Scientist: A histidine stands out among the leucines of this site on a DUF7079 domain-containing protein from Deinococcus.

The target sequence is: MTSDLARRRVAWEALSELFLDTEPDLEAIARRLGRSGFDVAELDHILRGEVAPVLGGNLLAVAGVWDAFDLEPIEARYRAGRRRPGLLGRLACHLIRDDWARVRAGMEGELR

The starting 69-residue minibinder is: DDDDERLLRRAARRVADIVRLAVEIVATAIRRSGDPRRIRRALEDAEILVGIALDLLRKALRRLRRRQR

The two are predicted to dock like this:
């Protein structure tokens, strides 16, 4: 099974954890994304254009979803061809920007 | 009790972050543009963000009051 969609589902699931109302395991997220087959720039576009606009509202709840998201809304938006973050997507990315930076650093494997 | 404190701290951080983004959008428009249309759009976006922050703040305060009883 090819495919771009199968790889995207792996990325969507890992990226979705940034939006759960719980403390994310950023190292685990980075490892899963490193195995997705996408590079960091591609994952940034997927996060901003495909995941954050759908799931960002969870960040605006006092007690949001904490266990797992249904990914069907992400896939539906993707199949409809929508890639623009909008104001909500921009806000969502702003709210998780530190967590995302840590995930990116973990994926890039900074050597010391 | 620990869960409530974590939820309220997270809400407070998010309120502060939303307000910071709103300020940044307006400040950027002022720095980069003499164009009133760009400044107006930035103010409209900031108004939406401040409304979101206010709504989250009100929800958090409501939750705190119920827990105090």

Colleague: Every structure here is computed, and every effect on binding comes from calculation rather than experiment. That histidine, H94, lies in a target helix with L87, R90, L91, L95 and R97. The binder's two helices also reach target L59 and L60, and the loop residues D21 and V62.

Scientist: How does D17G, in the binder's first helix, alter the interaction?

Colleague: The predicted interaction is enhanced, making this the current lead. Glycine keeps the backbone hydrogen bond to target H94 but gives up aspartate's packing against L95 and salt bridge to R97. Binder I52 also loses target L91. These losses don't explain the gain, though the spot may suit a smaller residue.

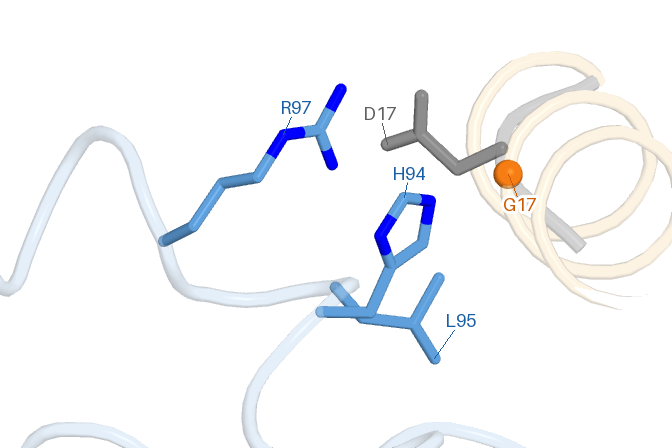
D17G beside target H94, L95 and R97, with the old side chain gray, the new residue orange and target residues blue. Dashes in these pictures mark polar contacts in a single prediction; the description keeps to bonds found in a majority of the models.

Scientist: Is L21Y, a turn further along, an upgrade?

Colleague: Yes, a predicted upgrade, and it is kept. Tyrosine retains leucine's contacts with target L91 and H94 and adds R90, perhaps because its ring is broader. Target R90 also gains a salt bridge with binder D45 while losing touch with binder I25.

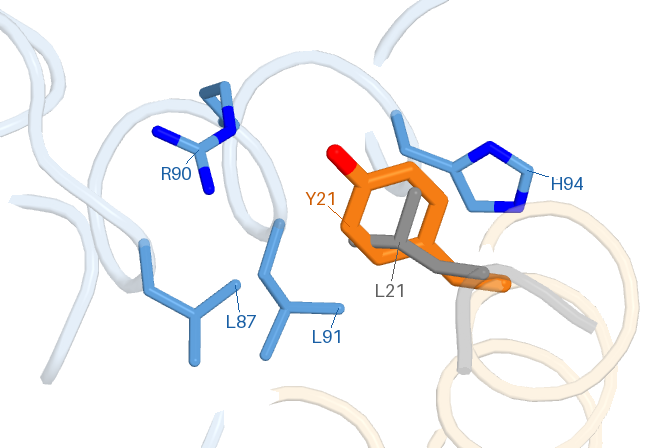
L21Y with target L87, R90, L91 and H94.

Scientist: How does A60Q, in the binder's second helix, affect recognition of the target?

Colleague: Modelled recognition looks essentially the same, so alanine stays. Either residue only grazes target V62. Binder R10 gains a hydrogen bond to the target's L59 backbone and binder L56 meets target L60, without evident benefit.

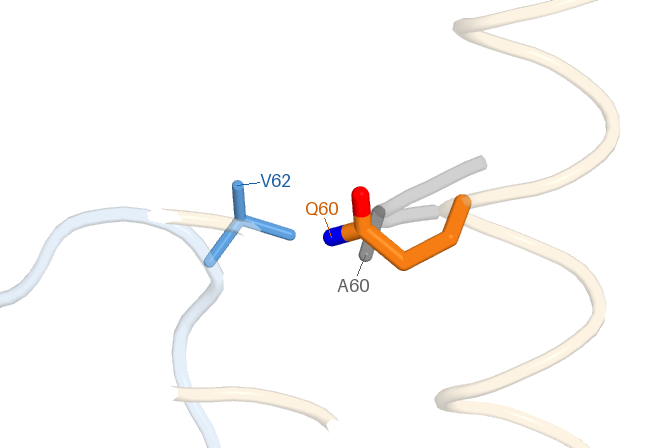
A60Q near target V62.

Scientist: Should R10K, in the first helix, count as a downgrade from the current lead?

Colleague: No, it is predicted to be a lateral move, and arginine stays. Lysine preserves the packing and salt bridge with target D21, while its hydrogen bonds to the target backbone shift from N58 and A61 to A61 and V62. Either positive side chain seems to serve.

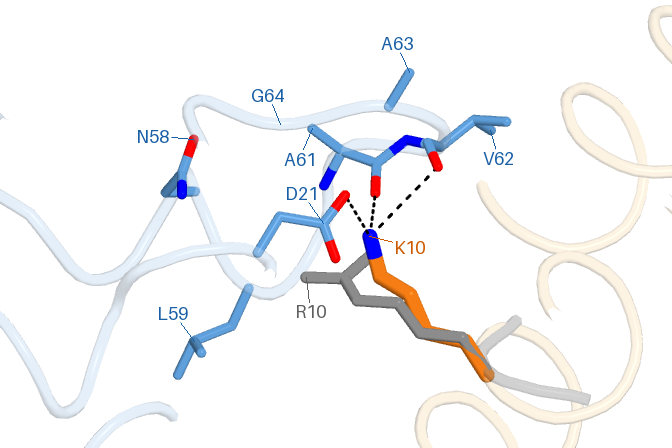
R10K with target D21, N58, A61 and V62.

Scientist: True or false: R14S, in the same helix, strengthens binding.

Colleague: False; predicted binding is essentially unchanged, and the swap is dropped. Serine keeps the hydrogen bond to the target's L59 backbone but loses arginine's packing there. New contacts may compensate: binder R6 forms a salt bridge with target D21, and binder L56 rests against target L60.

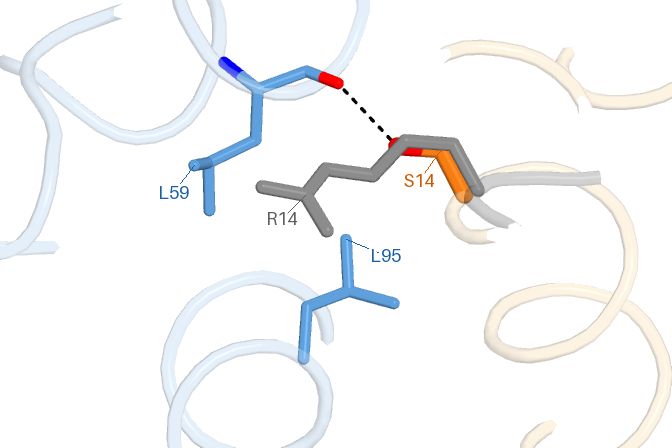
R14S beside target L59 and L95.

Scientist: What does the first-helix pair R20Y/Y21Q do to the interaction?

Colleague: The computed interaction is greatly diminished, so the current lead stands. Binder R20 sat near the like-charged target R97, while Y21 covered target R90, L91 and H94. The variant cannot be placed reliably, so its contacts are unknown. Losing the ring at 21 may matter, but this trial doesn't separate the swaps.

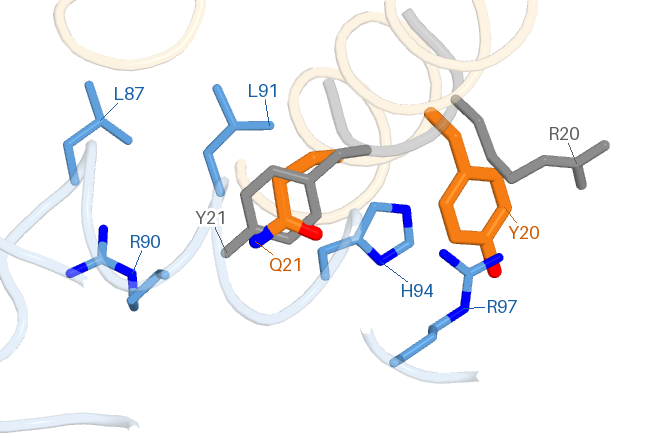
R20Y/Y21Q with target R90, L91, H94 and R97.

Scientist: Is A60Y, in the second helix, an upgrade?

Colleague: No, more of a predicted sidegrade, and it isn't kept. Tyrosine leans on target V62, which alanine hardly reaches. Binder R10 trades its packing against target D21 for a hydrogen bond to the V62 backbone, and binder R20 and L56 meet target H94 and L60, respectively. Extra contact need not improve a design.

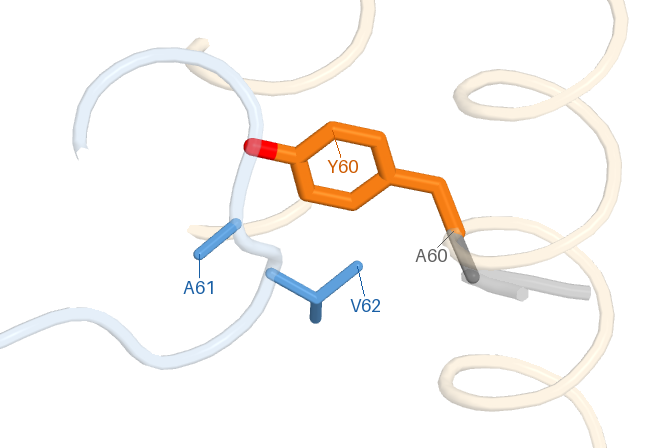
A60Y beside target A61 and V62.

Scientist: Can you explain the effect of I25L, in the first helix, on recognition?

Colleague: Predicted recognition is about the same, so isoleucine remains. These similar hydrophobic side chains both just brush target L87.

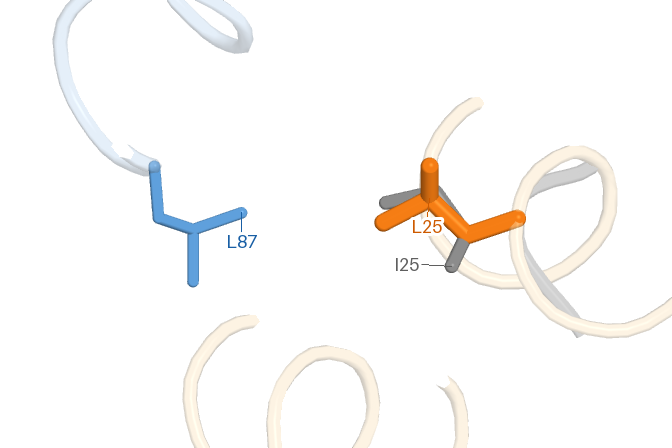
I25L near target L87.

Scientist: Is I18T/K59R, with a swap in each helix, a downgrade?

Colleague: No, a computed upgrade, and both join the current lead. The smaller threonine keeps isoleucine's contact with target L91 but loses L60. Where lysine skimmed target V62, arginine hydrogen-bonds to the L60 backbone. Binder I52 regains target L91, and binder L56 settles against target L60. Neither swap can be credited alone.

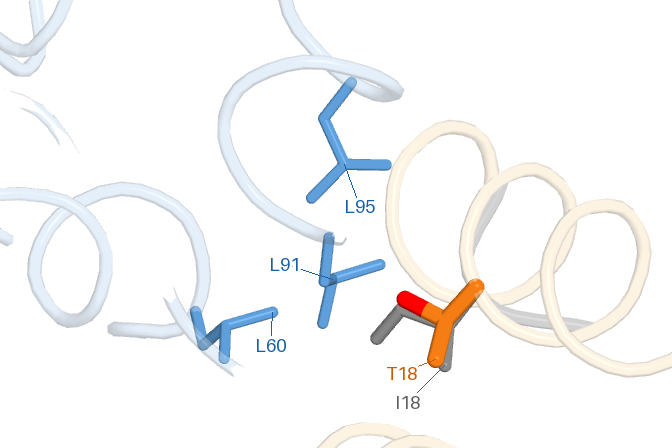
I18T with target L60, L91 and L95.

Scientist: True or false: R31E, in the first helix, strengthens binding.

Colleague: False; expected binding hardly moves, and arginine stays. Neither residue makes lasting contact with the target, which probably explains why reversing the charge matters so little.

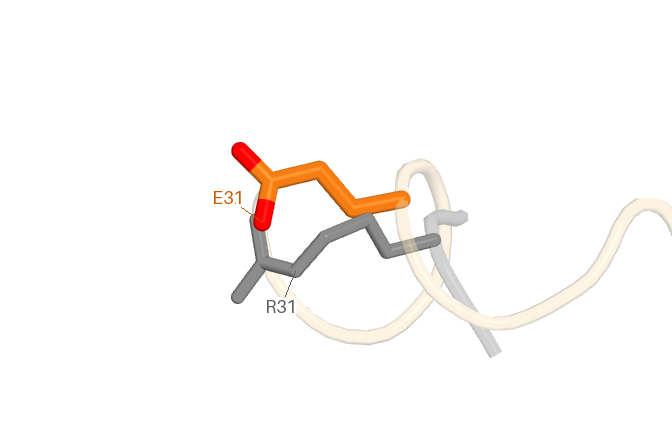
R31E, with no target residue close enough to draw.

Scientist: How does R14K, also in the first helix, alter the interaction?

Colleague: The predicted interaction is sharply diminished, so the swap is rejected. Lysine keeps the packing and backbone hydrogen bond at target L59, loses L95, and forms a salt bridge with D21. Binder R10 loses its hydrogen bonds to target N58 and A61, and binder L56 leaves target L60. Since serine was tolerated in an earlier lead, the trouble may be lysine disturbing binder R10, more than the absence of arginine.

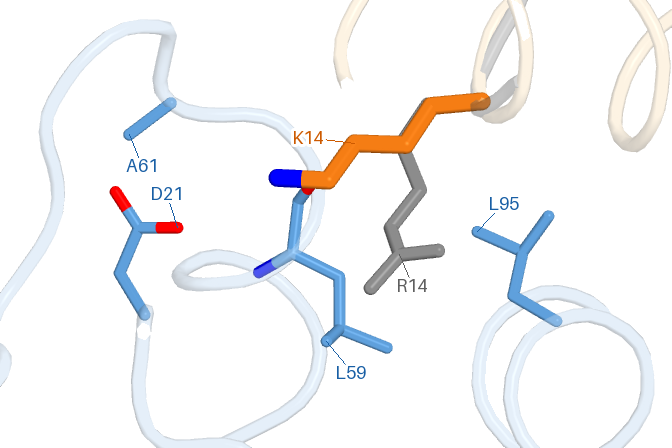
R14K with target D21, L59, A61 and L95.

Scientist: Is E24H/R59V, spanning both helices, an upgrade?

Colleague: No, a predicted downgrade, and neither is kept. Glutamate only grazed target H94, and histidine finds no stable partner. Valine sits against target V62 but cannot supply arginine's hydrogen bond to the L60 backbone, and binder I52 loses target L91. The missing bond is a plausible cause, though the paired swaps leave that open.

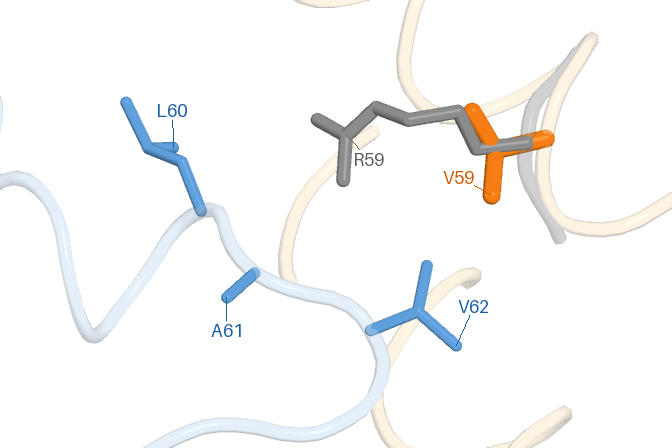
R59V beside target L60, A61 and V62.

Scientist: I wonder what Y21M, in the first helix, does to recognition.

Colleague: Modelled recognition suffers badly, so tyrosine stays. Methionine touches the same target residues, R90, L91 and H94, so the contacts alone don't explain it. A flexible chain may fit this surface less well than a flat ring.

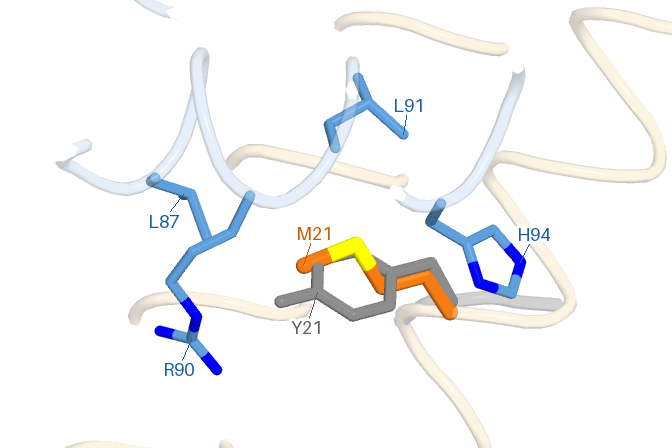
Y21M with target L87, R90, L91 and H94.

Scientist: Should Y21F be considered a downgrade?

Colleague: No, essentially a lateral move in the predictions, leaving the current lead in place. Phenylalanine also lies against target R90, L91 and H94, suggesting that the ring matters and tyrosine's hydroxyl is dispensable.

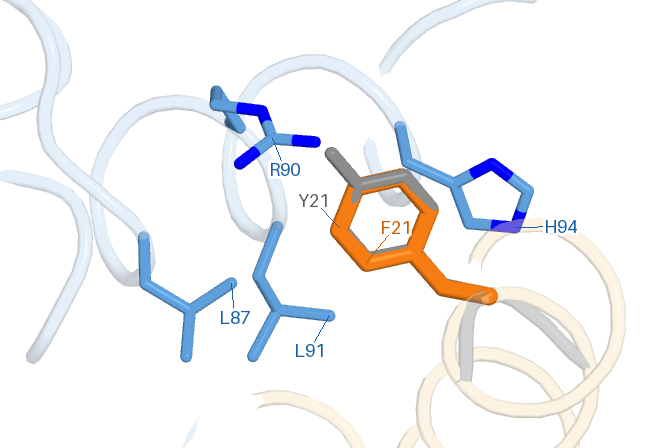
Y21F with target L87, R90, L91 and H94.

Scientist: True or false: R10L, in the first helix, strengthens binding.

Colleague: False; predicted binding gets weaker, and arginine is retained. Leucine scarcely reaches target D21, forfeiting the salt bridge and the hydrogen bonds to the N58 and A61 backbones. Binder R14 also loses its bond to target L59. Given that lysine was tolerated, this position appears to need a positive hydrogen-bond donor.

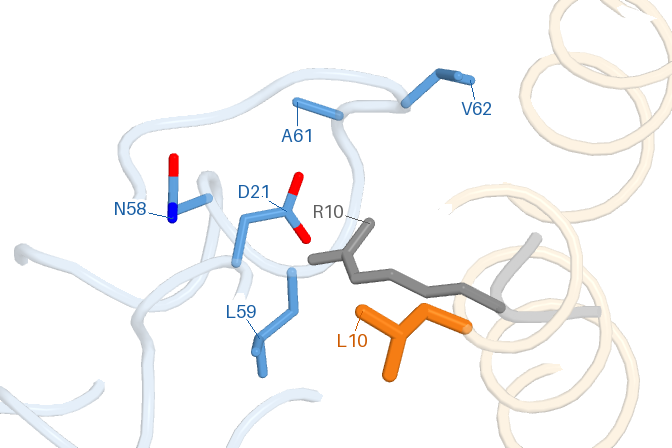
R10L with target D21, N58, L59 and A61.

Scientist: How does R20Q, in the same helix, change the interaction?

Colleague: It leaves the computed interaction about the same and isn't adopted. Glutamine removes the positive charge near target R97 but only brushes it and H94, so that repulsion apparently costs little.

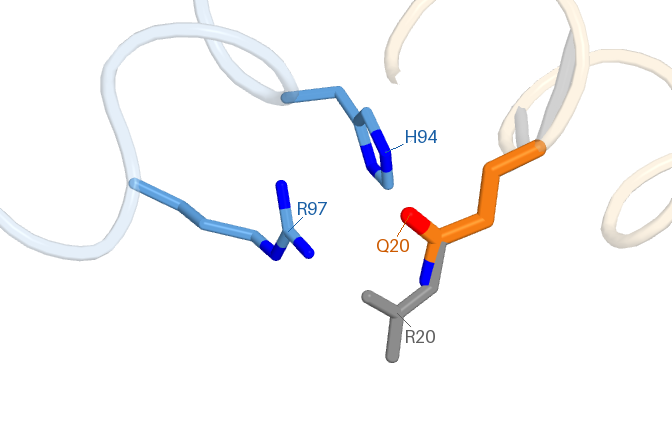
R20Q near target H94 and R97.

Scientist: Which design comes out best overall?

Colleague: The one carrying D17G/I18T/L21Y/K59R, which has a confidently modelled interface and is predicted to bind far better than the start.

Its sequence is: DDDDERLLRRAARRVAGTVRYAVEIVATAIRRSGDPRRIRRALEDAEILVGIALDLLRRALRRLRRRQR

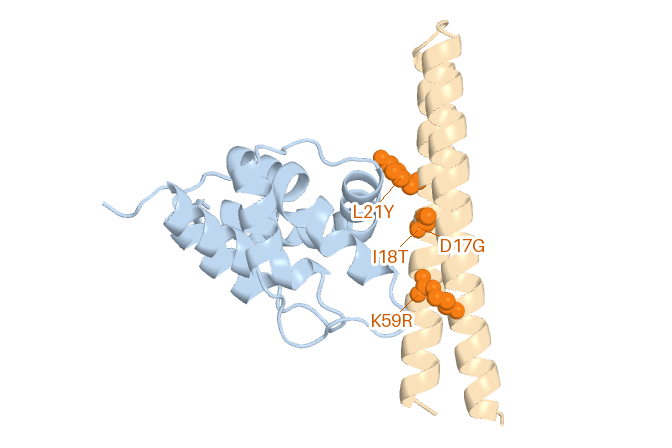
The whole final complex, target pale blue and binder pale orange, with side chains that differ from the start as orange spheres.

Scientist: So what does this target want from a binder?

Colleague: On the first helix, the predictions favor an aromatic ring at 21 against target R90, L91 and H94, glycine over aspartate at 17, and a positive side chain at 10 for target D21 and nearby backbone. Position 14 bonds to the target's L59 backbone through arginine or, in an earlier lead, serine.

On the second helix, binder I48, L49, I52 and L56 supply hydrophobic cover for target L87, L91 and L60, while binder D45 pairs with target R90. Arginine at 59, bonding to the target backbone, is favored together with threonine at 18.

The predictions argue against leucine at 10, lysine at 14, methionine at 21, and the pairs R20Y/Y21Q and E24H/R59V. The single swaps at binder positions 20, 25, 31 and 60 make little difference.